Designing a helical minibinder against ERCC-1

The site on the DNA excision repair protein ERCC-1 is a long, mostly helical surface where aliphatic and aromatic side chains lie among acids and bases. A binder has to cover the greasy parts without burying a charge that has no partner. All structures and binding effects described here are computed, not measured, and may be mistaken.

The target sequence is MGDGAVSTQRGNPVLKFVRNVPWEFGDVLPDYVLGQSTCALFLSLRYHNLHPDYIHGRLQSLGKSFALRVLLVQVDVKDPQQALKELAKMCILADCTLVLAWSSEEAGRYLETYKAYEQKPADLLMEKLEQDFVARARRLFDVLHEPFLKVPR

The starting binder, 91 residues long, is EEEEEEEEEAEELFMLMMVQNFKAVIGLMVSLILDRIEELRENGPDDEEVQEKVEEVEEELREFMREFRQEIRLINRHYRLYIDDDFEELQ

In silico complex, binder last:
Amino acid sequence: MGDGAVSTQRGNPVLKFVRNVPWEFGDVLPDYVLGQSTCALFLSLRYHNLHPDYIHGRLQSLGKSFALRVLLVQVDVKDPQQALKELAKMCILADCTLVLAWSSEEAGRYLETYKAYEQKPADLLMEKLEQDFVARARRLFDVLHEPFLKVPR
Amino acid sequence: EEEEEEEEEAEELFMLMMVQNFKAVIGLMVSLILDRIEELRENGPDDEEVQEKVEEVEEELREFMREFRQEIRLINRHYRLYIDDDFEELQ
Repeated sequence: MGDGAVSTQRGNPVLKFVRNVPWEFGDVLPDYVLGQSTCALFLSLRYHNLHPDYIHGRLQSLGKSFALRVLLVQVDVKDPQQALKELAKMCILADCTLVLAWSSEEAGRYLETYKAYEQKPADLLMEKLEQDFVARARRLFDVLHEPFLKVPR
Repeated sequence: EEEEEEEEEAEELFMLMMVQNFKAVIGLMVSLILDRIEELRENGPDDEEVQEKVEEVEEELREFMREFRQEIRLINRHYRLYIDDDFEELQ
């Protein structure tokens, strides 16, 4: 399995900051393949504001093709709160992992870190955070959306 | 030696990045839950069972937030990190 980036990412400044792991361009469905079962889609909030339906299509096409599917969001707008809440909801519904980067450099470091993670023993604390706290938050969200709680018109 | 030191620094950076991300994402999820609670209180069915469920979830959310703040404190001690344990950054 080759790790790499899809060719349409060629102009993304994030790639200048991915320097400590090997990678190459390839014909892959996600924007980045980070491991045998791990991938990422990249989304700039500036781009999202211009093309709000783009990420819906990408998430649909990606489906459940990788076990870990990261949505790497670059927060590059002034008032991101509402957009981030909408993307967090999309990630709950699509069972994707939301990762926020506040610059191209930070986005590149996340890509490096995820690729490097497969070369190190799993951190049990990180797994428990996701399996306990993230799962509990998802459960609370889901409970408040059960059918008998629907808001009347 | 030098290789071991670089490996330890990479692990600390990874832990910092991931914990900060989990905190931010959890904050967004809490904000979504609070928004829904408010919506159900303002516009939800006028039904005792519904309002009892909303109160139950709100109390579970308070306990969740308390436990998460404690977990951040434990992580800070274990990994020698200084991640802020204040949980209100998106409200």

The binder lays two helices along the site. Each design is made from, and compared with, the best binder so far, called the template. Changes are always to the binder.

Swapped into the template, arginine in place of Gln20 does not alter predicted binding. The glutamine, on the first helix, has no steady partner, while arginine forms a salt bridge with the target's Glu106. Water may compete well enough to cancel the benefit. The template stays.

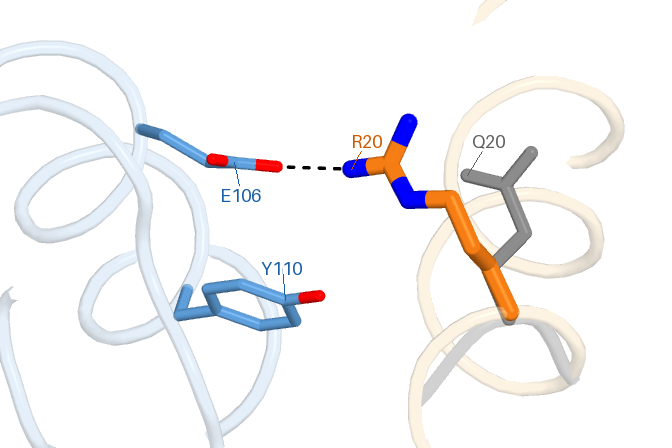
Arginine in place of Gln20 near target Glu106 and Tyr110, with the old side chain gray, the new one orange and target residues blue. Dashes in these pictures mark polar contacts in a single prediction; the text follows the consensus of the predictions, so the two can differ.

Aspartate in place of Glu7, with methionine in place of both Glu11 and Phe22, probably makes no difference to binding. Position 7 stays free of the target. Met11 trades a salt bridge to the target's Lys120 for packing against Tyr117 and Ala122. Met22 keeps only Leu129 from the target patch that phenylalanine covers, which includes Met126, Glu130 and Val134. Gains and losses may offset each other, and nothing is kept.

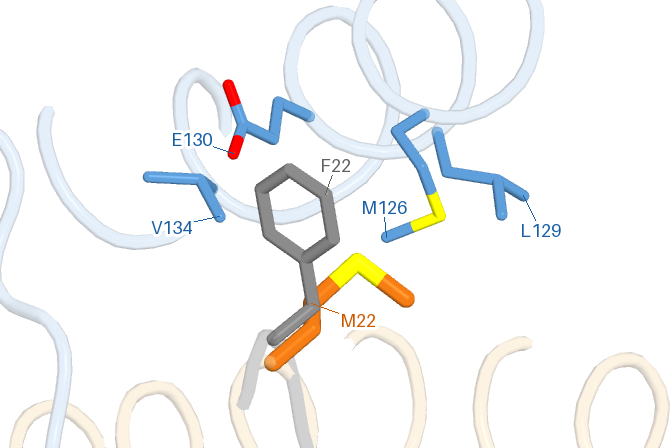
Methionine in place of Phe22, with target Met126, Leu129, Glu130 and Val134.

The predicted binding call for glutamine in place of Met29 is a loss. Midway along the first helix, methionine nestles among the target's Ile92, Val134, Ala137 and Arg138, whereas glutamine reaches only Ala137. The side chains are similar in length, so the likely problem is a polar amide in a largely greasy pocket. Met29 stays.

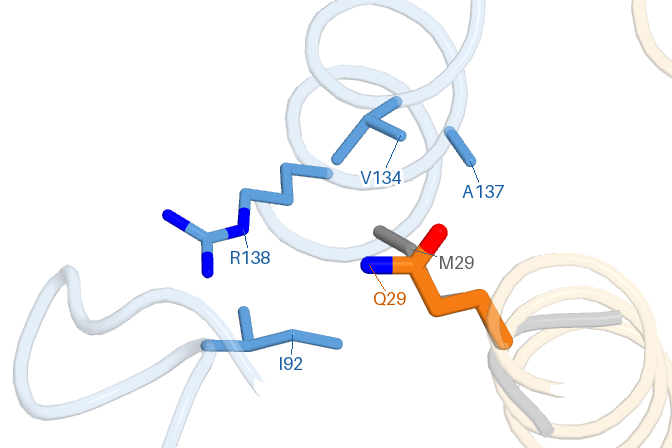
Glutamine in place of Met29, with target Ile92, Val134, Ala137 and Arg138.

Binding after putting valine in place of Leu90 is predicted to be about the same. At the end of the second helix, leucine only grazes the target's Gln81 and valine makes no lasting contact, so little seems to be at stake. The template stands.

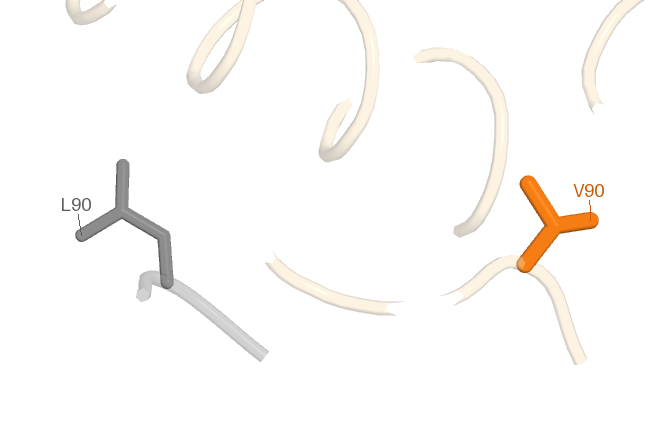
Valine in place of Leu90, with the old binder laid onto the new pose and no target residue near enough to draw.

Tyrosine in place of Phe22, phenylalanine in place of Asp35 and threonine in place of Glu49 yield a binder expected to grip less firmly. Tyr22 keeps most of the ring's packing and hydrogen bonds to the target's Glu130. Phe35 gives up the salt bridge to the target's Lys85 for nothing, and Thr49 leaves the target's Phe148. Those losses are plausible causes, though neither is tested alone. The set is dropped.

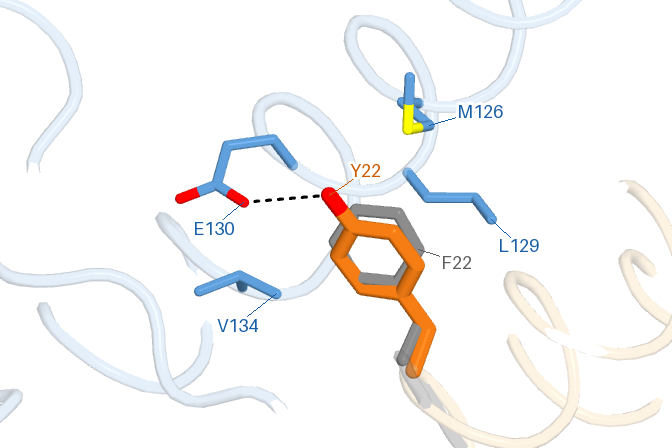
Tyrosine in place of Phe22, with target Met126, Leu129, Glu130 and Val134.

Swapped into the template, histidine in place of Met18 boosts predicted binding. On the first helix, methionine rests against the target's Tyr110, Tyr114 and Met126. Histidine instead hydrogen bonds to the target's Glu130, while the binder's Ile75 and Tyr79 take up contact with Met126. Giving that carboxylate a donor here appears to be worth more than the old packing. This design becomes the template.

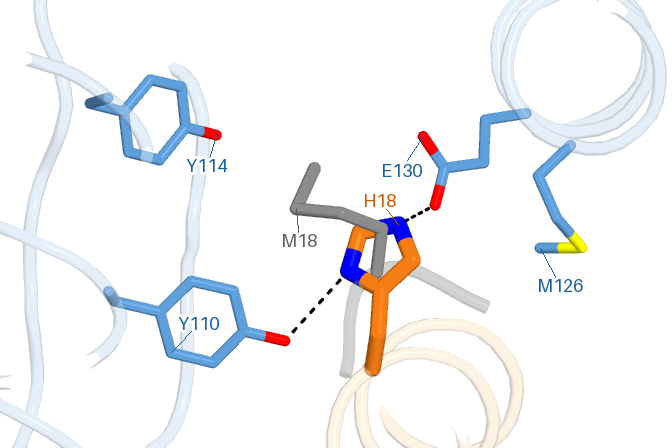
Histidine in place of Met18, with target Tyr110, Tyr114, Met126 and Glu130.

Tyrosine in place of both Asp35 and Gly44, with leucine in place of Ile75, probably impairs binding. Neither tyrosine finds a steady partner, whether on the first helix or in the connecting loop. Leu75 retains the target's Met126 and Leu129 and adds Leu125. The loss of the salt bridge to the target's Lys85 is again a suspect, and the changes are discarded.

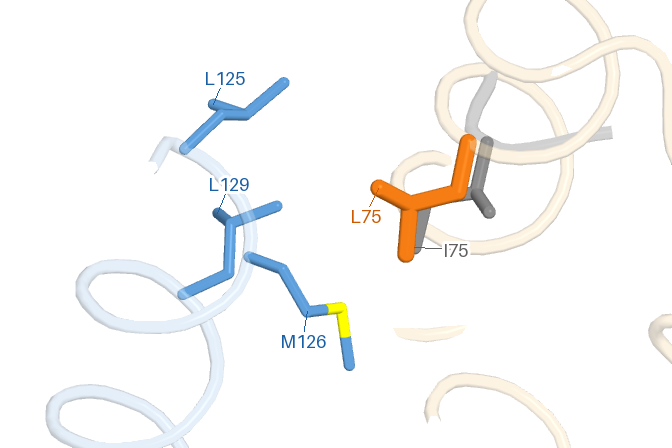
Leucine in place of Ile75, with target Leu125, Met126 and Leu129.

The computed binding call for arginine in place of Asn43 is no change. At the end of the first helix, asparagine just brushes the target's Val151 and Pro152, while arginine hydrogen bonds to the backbone of Leu149. A bond near the target's terminus may be too exposed to matter. Asn43 stays.

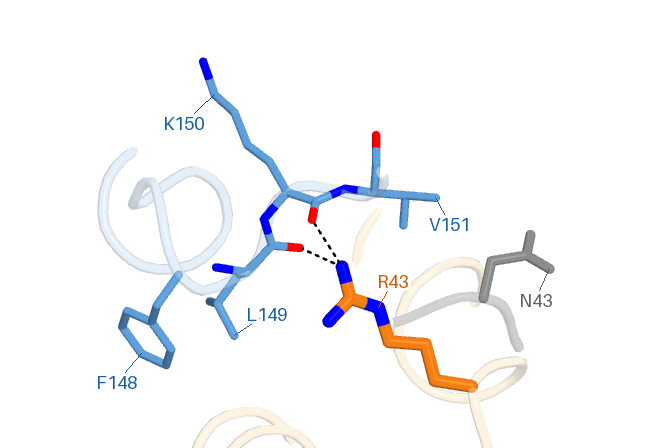
Arginine in place of Asn43, with target Phe148, Leu149, Lys150 and Val151.

Binding with methionine in place of Ile26 and glutamate in place of both Asn43 and Asp86 is predicted to be much the same. Met26 covers the target's Phe133 and Val134 as isoleucine does, suggesting that either hydrophobic shape serves. Neither glutamate engages the target, and the template is unchanged.

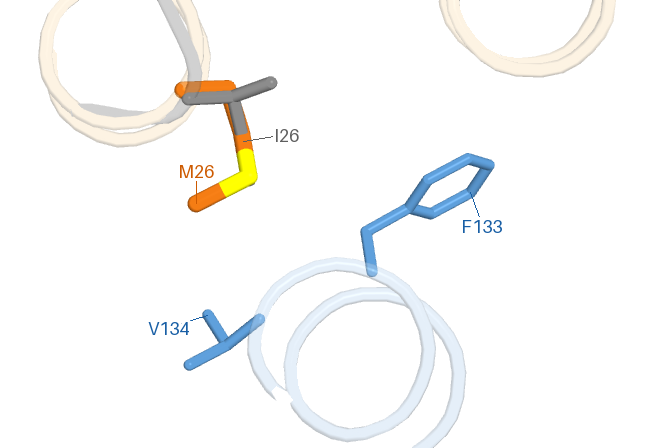
Methionine in place of Ile26, with target Phe133 and Val134.

Glycine in place of Leu28, tyrosine in place of Phe64 and leucine in place of Glu67 yield a binder predicted to grip far less firmly. Glycine removes the side chain lying against the target's Leu84, Lys85 and Ala88, and may also loosen the first helix. On the second helix, Tyr64 keeps its packing and hydrogen bonds to the backbone of the target's Phe133, but Leu67 forfeits the salt bridge to Arg136. The blame cannot be divided, and none of the changes is kept.

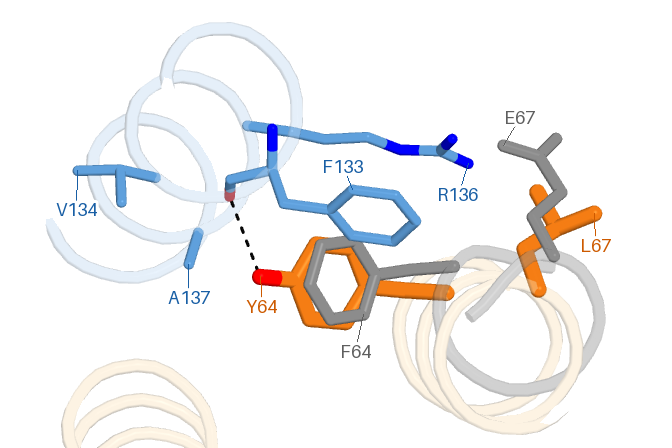
Tyrosine in place of Phe64 and leucine in place of Glu67, with target Phe133, Val134, Arg136 and Ala137.

Swapped into the template, tyrosine in place of Glu71 impairs predicted binding. Glutamate on the second helix lies against the target's Leu129 and Phe133. Tyrosine keeps these, adds Met126 and hydrogen bonds to Glu130, so its own contacts do not explain the loss. The ring may disturb the first helix, where the binder's Met17, Val19 and Ile26 lose contacts. Glu71 stays.

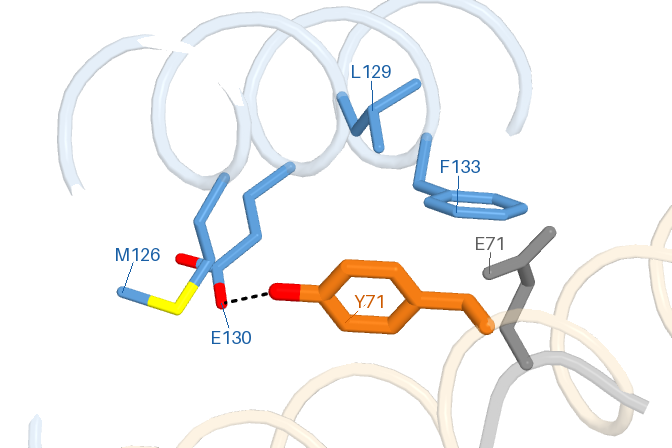
Tyrosine in place of Glu71, with target Met126, Leu129, Glu130 and Phe133.

Arginine in place of both Glu39 and Glu49, with proline in place of Glu60, probably makes no difference to binding. Arg39 moves from the target's Val151 toward the like charge of Arg153, Arg49 picks up Phe148, and Pro60 all but leaves Leu140. These positions seem tolerant, unless the effects cancel. The template stands.

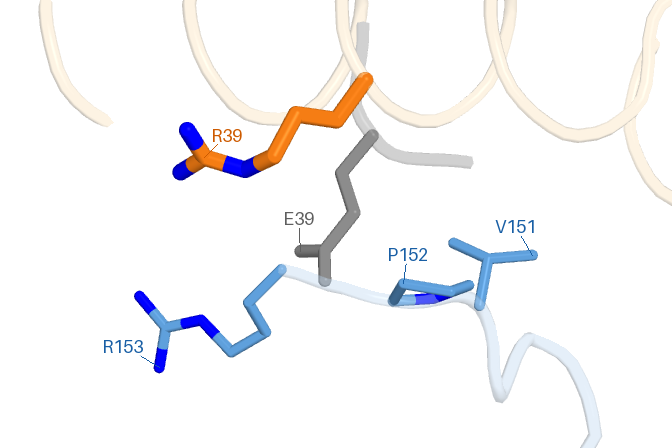
Arginine in place of Glu39, with target Val151, Pro152 and Arg153.

The predicted binding call for arginine in place of Phe14, methionine in place of Phe64 and asparagine in place of Ile75 is a large loss. Phe14 spans the target's Arg109, Tyr110 and Thr113, but arginine holds only Thr113. Asn75 withdraws from the target's Met126 and Leu129, while Met64 keeps the ring's partners and adds Leu140. Turning hydrophobic contact residues polar is a likely cause, although Met64 may contribute. All are dropped.

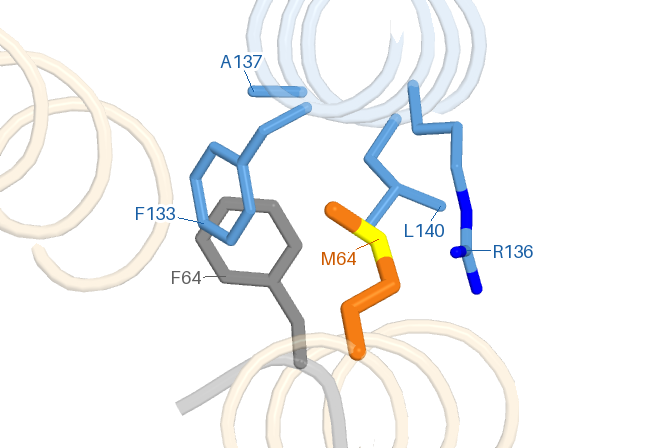
Methionine in place of Phe64, with target Phe133, Arg136, Ala137 and Leu140.

Binding with arginine in place of His18, serine in place of Asn21 and leucine in place of Tyr79 is predicted to be stronger. Where histidine bonds only to the target's Glu130, arginine forms salt bridges with Asp123 and Glu130 and lies along Met126 and Glu127. Ser21 preserves the hydrogen bond to the backbone of the target's Leu100 with less bulk. Leu79 leaves the interface, giving up tyrosine's bond to Asp123. A guanidinium spanning the acids is an appealing explanation, but it is not isolated. The changes enter the template together.

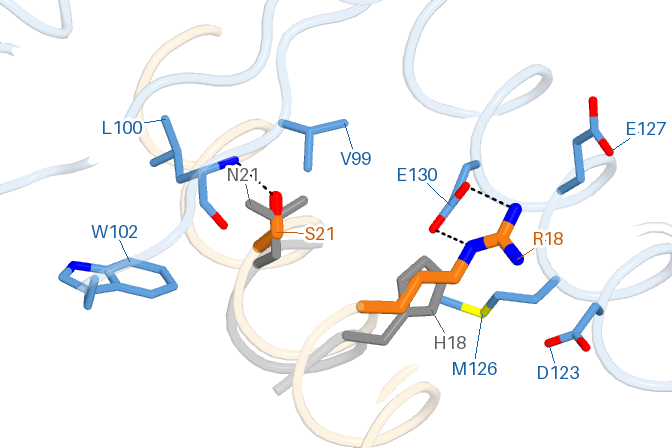
Arginine in place of His18 and serine in place of Asn21, with target Val99, Leu100, Trp102, Asp123, Met126, Glu127 and Glu130.

Arginine in place of Gln20, on this template, yields a binder expected to grip about as firmly. Both side chains lie against the target's Trp102, and the added salt bridge to Glu106 again brings no clear benefit. Gln20 stays.

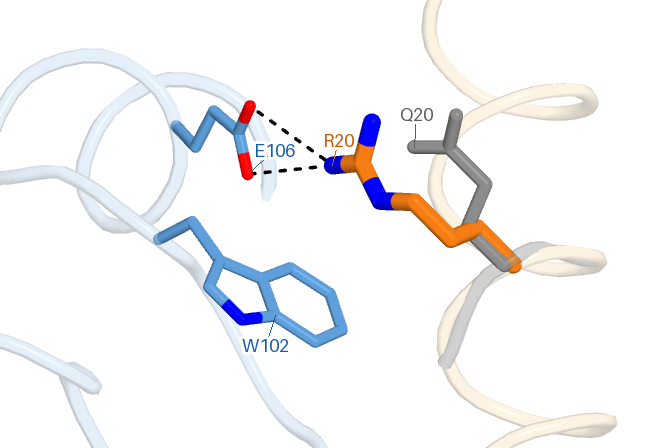
Arginine in place of Gln20, with target Trp102 and Glu106.

Swapped into the template, serine in place of Leu13 and tyrosine in place of both Arg18 and Ile33 severely impair predicted binding. The complex cannot be modelled with confidence, so only the old contacts offer clues. Leu13 touches the target's Arg109, Arg18 pairs with the acids, and Ile33 fits against the target's Ala137, Leu140 and Phe141, where tyrosine may be too large. The design is set aside.

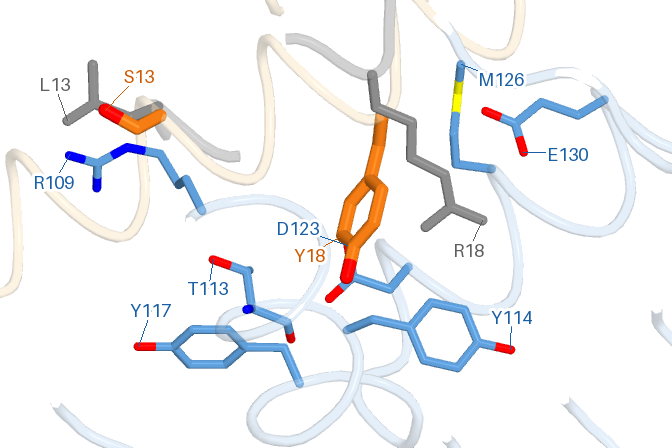
Tyrosine in place of Arg18 and serine in place of Leu13, laid onto the earlier design's pose, with target Arg109, Thr113, Tyr114, Tyr117, Asp123, Met126 and Glu130.

Lysine in place of both Arg18 and Glu67, with glutamine in place of Phe22, probably impairs binding. Lys18 pairs with the target's Asp123 but misses Glu130, and Gln22 holds only Met126 of the phenylalanine's patch. Lys67 puts a positive charge beside the target's Arg136, where there was a salt bridge. Any of these could hurt, and none is kept.

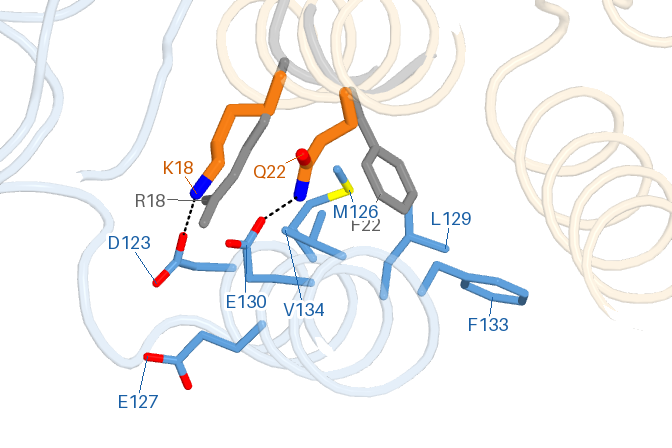
Lysine in place of Arg18 and glutamine in place of Phe22, with target Asp123, Met126, Glu127, Leu129, Glu130, Phe133 and Val134.

The computed binding call for aspartate in place of Glu67 is no change. The shorter acid still touches the target's Phe133 and pairs with Arg136, suggesting that exact length matters little here. Glu67 stays.

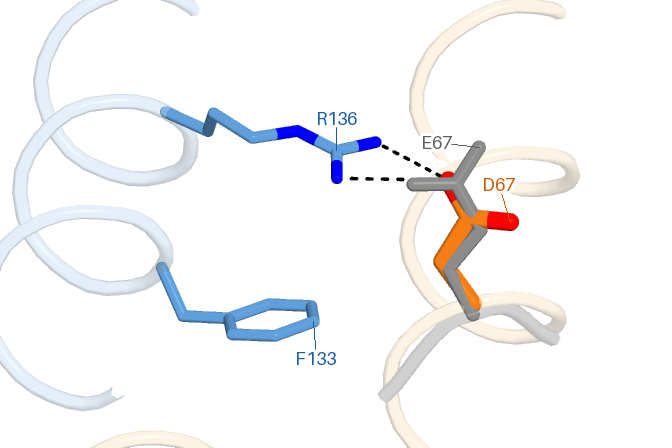
Aspartate in place of Glu67, with target Phe133 and Arg136.

The best design overall carries arginine in place of the original Met18, serine in place of Asn21 and leucine in place of Tyr79. It is predicted to bind better than the start, with a confidently modelled interface.

Its sequence is EEEEEEEEEAEELFMLMRVQSFKAVIGLMVSLILDRIEELRENGPDDEEVQEKVEEVEEELREFMREFRQEIRLINRHLRLYIDDDFEELQ

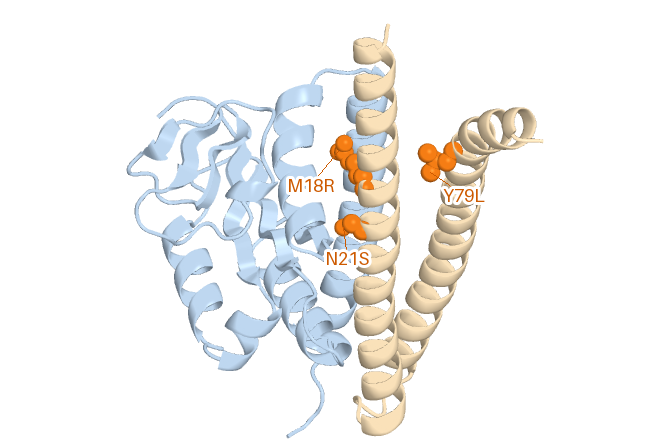
The whole final complex, with the target pale blue, the binder pale orange and side chains that differ from the start as orange spheres.

The predictions favor a hydrophobic binder face with a few well-placed polar groups. Binder position 18 does best with a donor that reaches the target's Glu130, either histidine or, alongside Ser21 and Leu79, arginine that also reaches Asp123. Position 29 favors nonpolar methionine over glutamine. Evidence from combined changes supports keeping hydrophobic side chains at binder positions 14, 22, 26, 28, 33, 64 and 75, and acids at 35 and 67 opposite the target's Lys85 and Arg136. The binder's Leu32, Arg36 and Leu40 also carry modelled contacts but are untested.

The predictions argue against tyrosine at binder position 71 and, less directly, against polar residues or glycine on the hydrophobic face, aromatics at 33 or 35, and a base at 67. New polar contacts from positions 20 and 43 bring no predicted gain, so an extra bond alone is a poor reason to keep a change.